# A nanobody against isobutyryl-CoA mutase

The starting design was a 117-residue nanobody set against bacterial isobutyryl-CoA mutase, on a patch of loops and neighbouring helices.

Target sequence: MSESAAIRVVMAKPEAGGKGTPAPAKLVDAFREAGLDTVQAGDEQTPGALADAVVREGADAICVTSLLGAHEEVFGGLLDELRERGAGHVVVFGGGIIPTTDIEVLKERGVAEVFTMGTSPTAVAEWLHEHVRQSSGV

Starting nanobody: DVQLVESGGGVVQPGGSLRLSCVASGYSGTFGMMGWYRQAPGKEREKVAHIYITGVENYADSAKGRFTISRDESKNTVYLQMNSLRPEDTAAYYCRAGSAYTYKVYWGQGTLVTVSS

In silico complex, binder last:
Amino acid sequence: MSESAAIRVVMAKPEAGGKGTPAPAKLVDAFREAGLDTVQAGDEQTPGALADAVVREGADAICVTSLLGAHEEVFGGLLDELRERGAGHVVVFGGGIIPTTDIEVLKERGVAEVFTMGTSPTAVAEWLHEHVRQSSGV
Amino acid sequence: DVQLVESGGGVVQPGGSLRLSCVASGYSGTFGMMGWYRQAPGKEREKVAHIYITGVENYADSAKGRFTISRDESKNTVYLQMNSLRPEDTAAYYCRAGSAYTYKVYWGQGTLVTVSS
């Protein structure tokens, strides 16, 4: 749509102990090539730190790019922290090896989507444009 | 229905100032975020500034140092003070508001800002 702005996405790769590493460069580059404005999360990637990064960057979405266990705690905590900061409109999504039943639970809690290994970055970007630019009605 | 109504646009000379306002009605509660986007003729809509319910402000690089966003105590009115205006700031300026809890966002109809001599 000619009315859309560039979507800013915080890229997160949380690990155990509340730390994180940079999201994979190839994924970040692919998202940028698809028209997304990506920003790496910092070294501190607790749910609170990630929510702080989202608000600080004015991001429209956050991608959790590696889900090595504890995915319900990571996503649940992130959703709670975003809502506490007034950022519940921010699209939370991710990718990884997660059982389908767990994905359904995450989506019921408010995670917008969890993509599998077979989904191209272009398809993700197209999906984001639709979800971020939705007109709201009440 | 939720409505966002912008005002304060107009014609101003380079170096001038304008103050935009956006008043929301029909929303039960307080928006988590309110902000401004703009769209120049033939260009894509771009972020200008956001302010969150916590008071945190976020600015696009093009706005930093010249524009100031603020939100009144009711938290359903947002302002954009635009100083040192330049011809490239000419655009329709749109108010945007985001829910604190869901992916819902709302847009205003826009107010035109023209910077020319």
């Amino acid at each position: 749509m000619s009315e859309s702005a560039a979507i800013r996405v915080v890229m997160a790769k949380p690990e155990a102990g509340g730390k994180g590493t940079p999201a994979p460069a190839k994924l970040v580059d692919a998202f940028r090539e698809a028209g997304l404005d990506t920003v790496q999360a910092g070294d501190e990637q607790t749910p609170g730190a990630l929510a702080d990064a989202v608000v600080r960057e004015g991001a429209d979405a956050i991608c959790v790019t590696s889900l090595l266990g504890a995915h319900e705690e990571v996503f649940g905590g992130l959703l709670d922290e975003l809502r506490e900061r007034g950022a519940g409109h921010v699209v939370v999504f991710g990718g990884g090896i997660i059982p389908t039943t767990d994905i359904e639970v995450l989506k019921e809690r408010g995670v917008a989507e969890v993509f599998t290994m077979g989904t191209s970055p272009t398809a993700v970007a197209e999906w984001l444009h639709e979800h971020v630019r939705q007109s709201s009605g009440v | 229905d939720v409505q966002l109504v912008e005002s304060g646009g107009g014609v101003v000379q380079p170096g001038g100032s304008l103050r935009l306002s956006c008043v929301a009605s029909g929303y039960s509660g307080t928006f988590g975020m309110m902000g401004w986007y703009r769209q120049a003729p033939g260009k894509e809509r771009e972020k200008v500034a956001h302010i969150y319910i916590t008071g945190v402000e976020n600015y696009a690089d093009s706005a930093k140092g010249r524009f100031t966003i603020s939100r009144d105590e009711s938290k359903n009115t947002v302002y954009l003070q635009m100083n040192s205006l330049r011809p490239e700031d000419t655009a329709a300026y749109y108010c945007r508001a985001g829910s604190a809890y869901t992916y819902k966002v709302y847009w205003g109809q826009g107010t035109l800002v023209t910077v020319s001599s």

Numbering runs sequentially along each chain and follows no antibody scheme. The binder's CDR3 lay along the target loop from Gly86 to His89, pairing backbone with backbone, while its Arg96 formed a salt bridge with target Asp60. Met33 of CDR1 also met target His89, CDR2 rested on target Val55 and Arg85, and the framework reached the target's N-terminus. All structures, and every gain, loss or preservation of binding, were computed rather than measured.

## Glutamate in place of Asn58

With glutamate in place of Asn58, the binder was predicted to fall far short of the starting design, which remained the current lead. This CDR2 asparagine had hydrogen-bonded to the backbone of target Arg56. Glutamate carries a charge and lacks the amide's hydrogen-bond donor, which may explain why the variant could not be placed reliably.

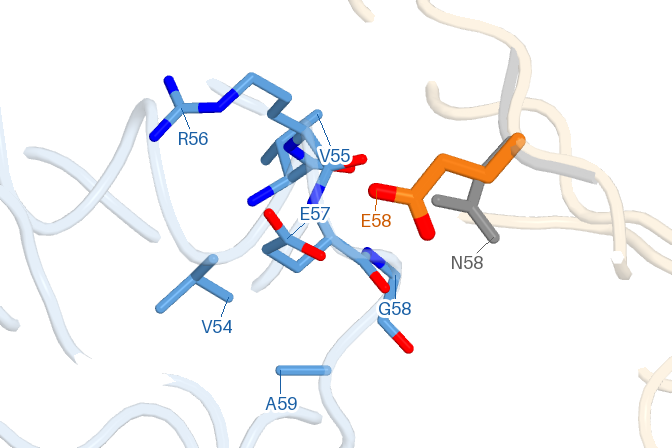
Glutamate (orange) in place of Asn58 (gray), overlaid on the earlier pose near target Val55, Arg56 and Glu57 (blue). Each close-up shows one of several predicted models, with close polar atoms joined by dashes; the text counts only contacts that most of the models share.

## Threonine in place of Tyr52, asparagine of Arg96, arginine of Tyr101

Assessed together, these replacements left predicted binding far below the current lead's, with no dependable pose. Binder Tyr52 had rested on target Val55, Arg96 had paired with target Asp60, and Tyr101 had lain against target Arg83. A new arginine beside Arg83 could be repelled, but the loss cannot be assigned to one replacement.

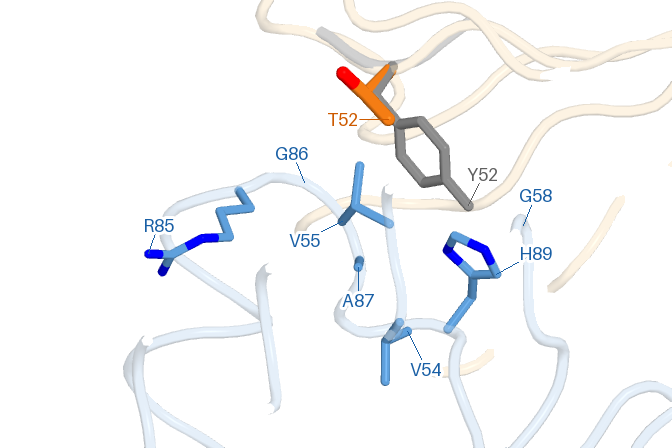
Threonine in place of Tyr52, overlaid on the earlier pose near target Val55, Ala87 and His89.

## Asparagine in place of Gly32, phenylalanine of Ser99 and Tyr101

Against the target, this variant was computed to perform far worse than the current lead. Binder Gly32 had grazed target Arg85 and Gly86, while the backbones of Ser99 and Tyr101 had bonded to target His89 and Arg83, respectively. Added bulk may have crowded the loops, though no trustworthy pose emerged to show it.

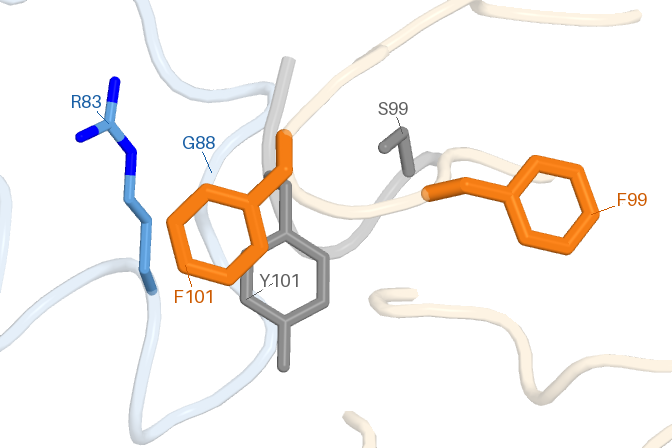
Phenylalanines in place of Ser99 and Tyr101, overlaid on the earlier pose near target Arg83 and Gly88.

## Glycine in place of Met33, leucine of Ser99 and Thr102

Relative to the current lead, these replacements greatly weakened the predicted association and left the pose uncertain. All three original residues had engaged target His89, Met33 by packing and the others through backbone hydrogen bonds. Together the replacements probably disturbed the histidine's surroundings.

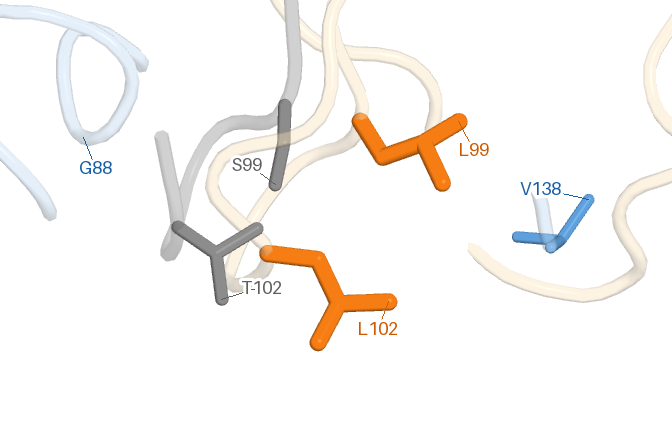
Leucines in place of Ser99 and Thr102, overlaid on the earlier pose near target Gly88 and Val138.

## Threonine in place of His50, serine of Gly98 and Thr102

With these replacements, the modelled binder appeared to match the current lead, and they were not kept. Binder Ser98 packed against target His89, which glycine had only brushed, and Ser102 preserved the backbone bond to it. Thr50 lost a faint contact with target Gly58. Binder Tyr52 gained packing on the target's His89 loop, but the Arg96 salt bridge and a Ser99 hydrogen bond disappeared, so gains and losses may have cancelled.

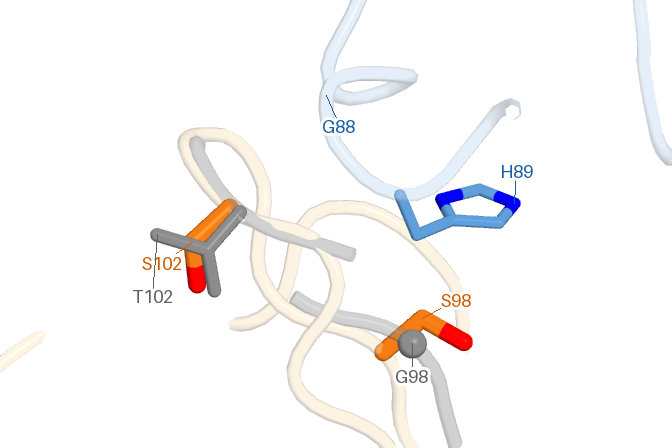
Serines in place of Gly98 and Thr102, beside target Gly88 and His89.

## Proline in place of Tyr103

Assessed with proline in place of Tyr103, the binder was predicted to outperform the current lead, and succeeded it. Tyrosine had touched target His89, Val90, Val91 and Ala112 and bonded to the target backbone at Gly110 and Ala112. Proline kept only the His89 packing, so the contacts do not explain the gain. Its ring may have restrained CDR3 in a suitable shape.

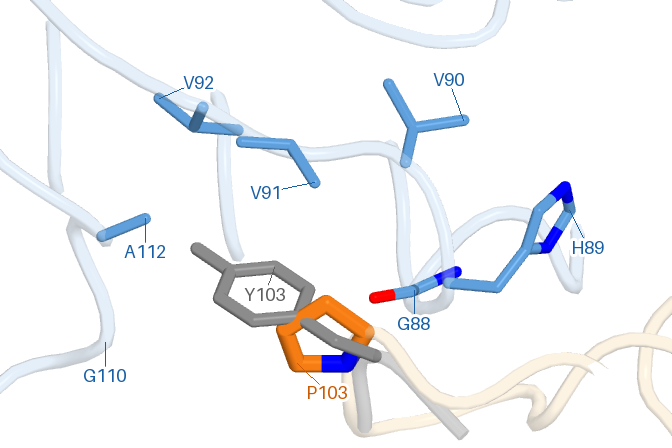
Proline in place of Tyr103, beside target His89, Val90, Val91, Gly110 and Ala112.

## Phenylalanine in place of Ala100

The variant with phenylalanine in place of Ala100 performed far worse in prediction than the current lead, which now carried Pro103. Alanine had sat against target Gly86 and paired its backbone with target Gly88. No convincing pose remained, suggesting that so close an approach left no room for a ring.

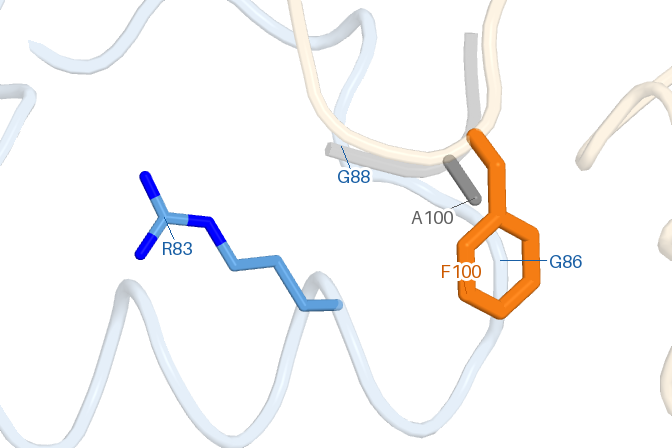
Phenylalanine in place of Ala100, near target Arg83, Gly86 and Gly88.

## Phenylalanine in place of Tyr101

Relative to the current lead, phenylalanine in place of Tyr101 sharply weakened the computed association and left no reliable pose. Tyrosine had packed against target Arg83 and bonded to it through the binder's backbone. Phenylalanine could in principle do both, so the hydroxyl seems to have mattered for a reason these contacts do not reveal.

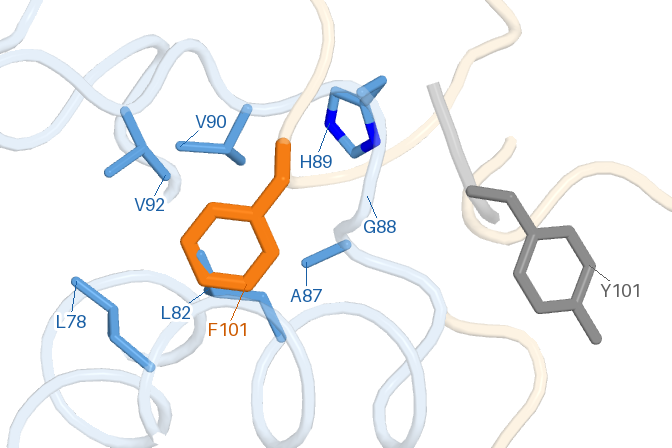
Phenylalanine in place of Tyr101, overlaid on the earlier pose near target Leu82, Gly88 and Val90.

## Glycine in place of Val105

With glycine in place of Val105, the binder was predicted to underperform the current lead by a wide margin. Valine's packing against target His89 gave way to a backbone hydrogen bond with target Ser136, and the pose shifted. A side chain here probably helped to seat the binder.

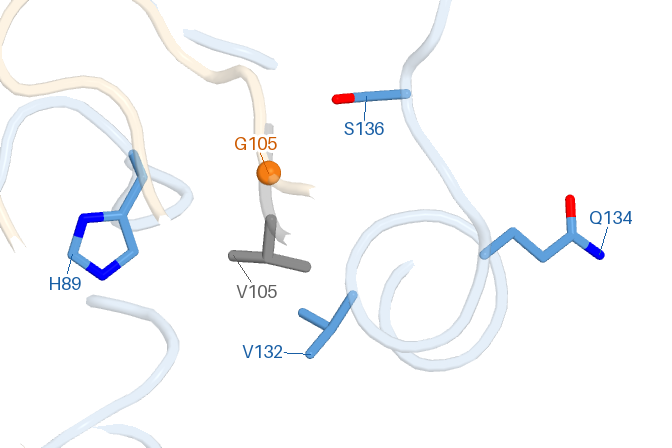
Glycine in place of Val105, near target His89, Val132 and Ser136.

## Threonine in place of Ser28

Assessed with threonine in place of Ser28, the modelled binder performed like the current lead, which was retained. Neither side chain at this CDR1 position made lasting contact with the target.

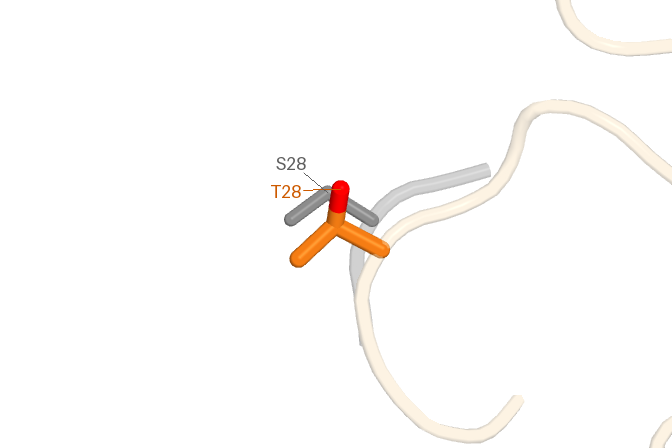
Threonine in place of Ser28, with no target residue close enough to draw.

## Isoleucine in place of Thr30, alanine of Gly98, phenylalanine of Val105

Against the target, this variant was predicted to perform better than the current lead, and all three replacements were carried forward. Binder Ala98 turned a glancing contact with target His89 into packing. Phe105 also lay against His89 and formed backbone hydrogen bonds with target Ser136, while position 30 stayed out of steady contact. Elsewhere, binder Glu46 and Lys47 gained hydrogen bonds to target Ser2 and Ser4, respectively, and His50 settled against target Gly58. A fuller fit around His89 is a plausible cause, but this variant alone cannot apportion the credit.

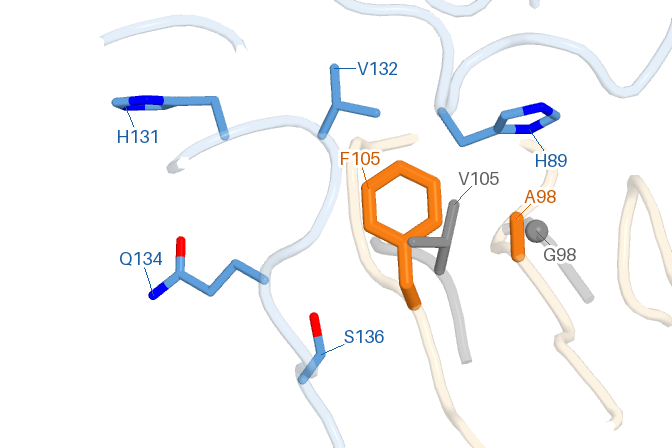
Phenylalanine in place of Val105 and alanine in place of Gly98, near target His89, Val132 and Ser136.

## Threonine in place of Ser28, alongside Ile30

Relative to the current lead, which now carried Ile30, threonine in place of Ser28 left the predicted association essentially unaltered and was not kept. The position still had no stable partner on the target.

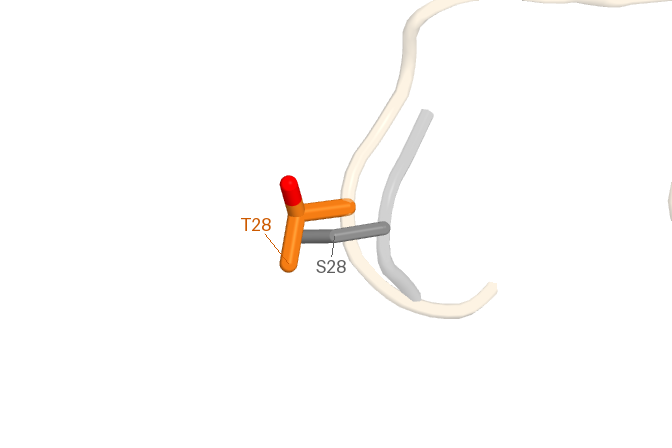
Threonine in place of Ser28, with no target residue within drawing range.

## Phenylalanine in place of Tyr106

With phenylalanine in place of Tyr106, the binder was predicted to match the current lead, and tyrosine stayed. Packing against target Ser136 dwindled to a light touch on Ser136 and Gly137, suggesting that this contact contributed little.

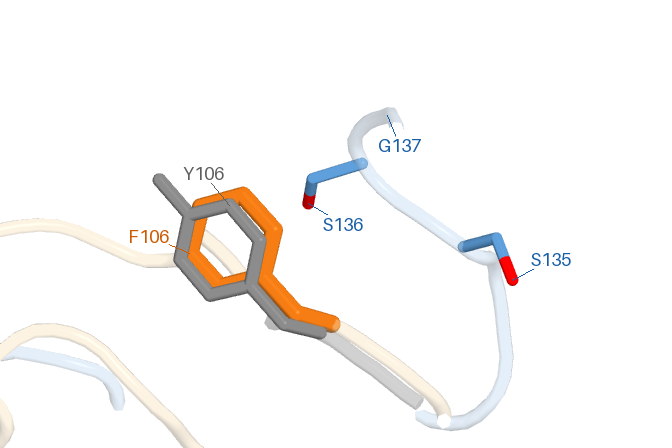
Phenylalanine in place of Tyr106, beside target Ser135, Ser136 and Gly137.

## Lysine in place of Gly29

Assessed with lysine in place of Gly29, the binder was computed to perform like the current lead, and glycine stayed. Neither residue engaged the target consistently. A close approach of like charges, binder Arg96 and target Arg133, disappeared without evident benefit.

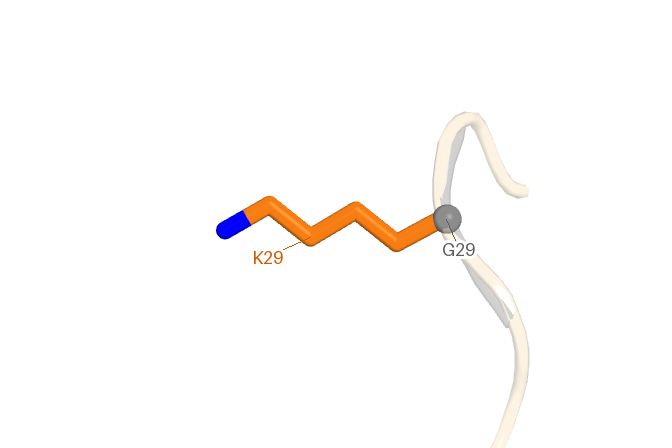
Lysine in place of Gly29, with no target residue near enough to show.

## Tyrosine in place of Phe105

The variant with tyrosine in place of Phe105 was predicted to perform worse than the current lead. Tyrosine packed against target His89 and Ser135 and bonded to the His89 backbone, but the bonds to target Ser136 were lost. So were contacts from binder Glu46 and Lys47 to the target's N-terminus. Satisfying the new hydroxyl may have drawn the binder out of a better arrangement.

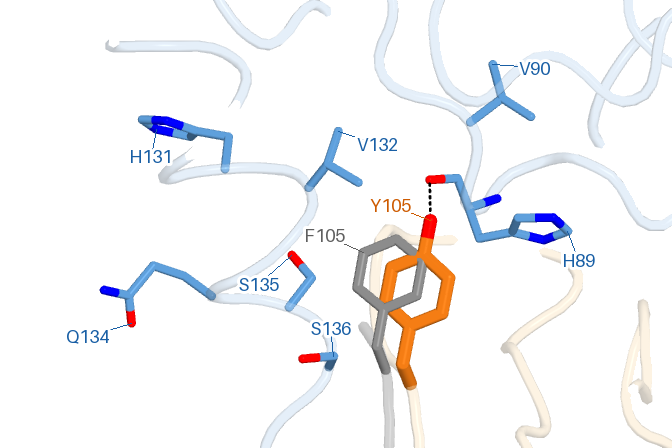
Tyrosine in place of Phe105, near target His89, Ser135 and Ser136.

## Asparagine in place of His50 and Tyr106, phenylalanine of Tyr101

Relative to the current lead, these replacements severely weakened the modelled association, leaving no credible pose. Binder His50, Tyr101 and Tyr106 had rested on target Gly58, Arg83 and Ser136, respectively. Phe101 had been damaging alone in an earlier design and could account for the loss, though the asparagines may have contributed.

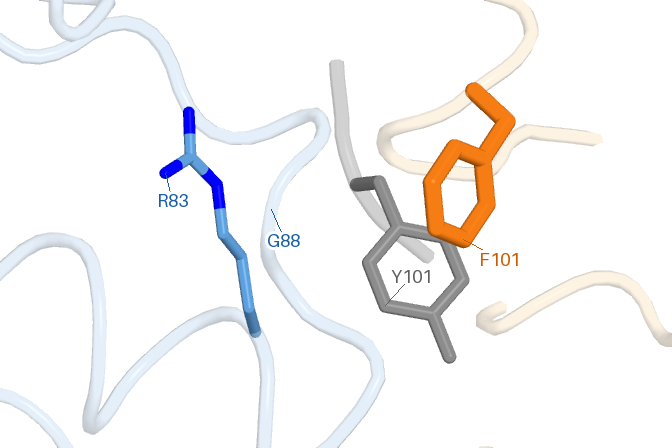
Phenylalanine in place of Tyr101, overlaid on the earlier pose near target Arg83 and Gly88.

## Glycine in place of Ala98

With glycine in place of Ala98, the binder was predicted to trail the current lead by far. Packing against target His89 faded, and binder Glu46, His50 and Tyr52 lost contacts with target Ser2, Gly58 and Ala87, respectively. The salt bridge from binder Arg96 to target Asp60 returned, as did the like-charge approach of binder Lys47 to target Arg8. This reversal isolated alanine's methyl group, which in this design seemed to position the wider interface.

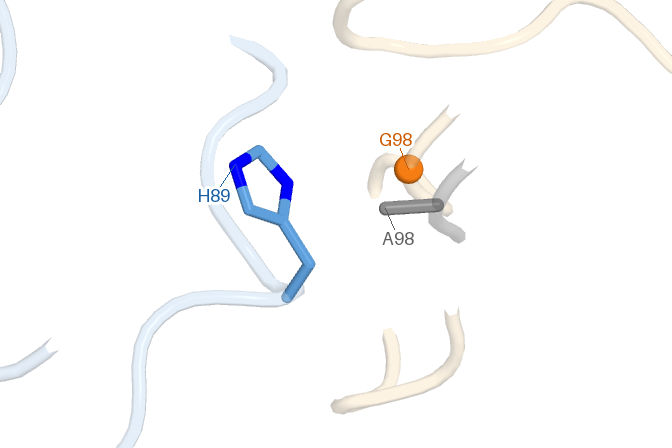
Glycine in place of Ala98, beside target His89.

## What this target wants from a binder

The best design carried Ile30, Ala98, Pro103 and Phe105. It was predicted to bind far better than the starting design, and its interface was modelled with moderate confidence.

Final nanobody: DVQLVESGGGVVQPGGSLRLSCVASGYSGIFGMMGWYRQAPGKEREKVAHIYITGVENYADSAKGRFTISRDESKNTVYLQMNSLRPEDTAAYYCRAASAYTPKFYWGQGTLVTVSS

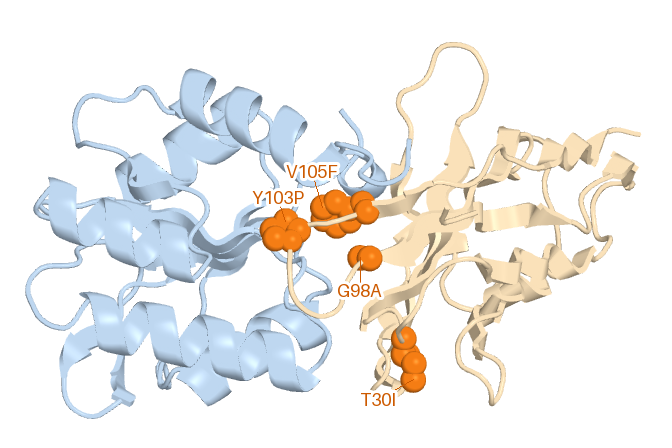
The final complex, with the target pale blue, the binder pale orange and the side chains that differ from the start as orange spheres.

The predictions favored a binder that surrounded target His89 with nonpolar and aromatic side chains: Met33, Tyr52, Ala98, Pro103 and Phe105. Single replacements supported alanine over glycine at 98, proline over tyrosine at 103, and phenylalanine over tyrosine at 105. Around this core, they favored a small residue at 100 against target Gly86, tyrosine at 101 beside target Arg83, and a neutral amide at 58 facing the target backbone.

The changes to avoid, by the same predictions, were glutamate at binder position 58, a bulky ring at 100, loss of the hydroxyl at 101, and glycine at 98 or 105. Positions 28, 29 and 106 tolerated the single replacements tried. The best design lacked the original salt bridge to target Asp60, which suggests that close fit and backbone pairing along the His89 loop counted for more than that charge pair.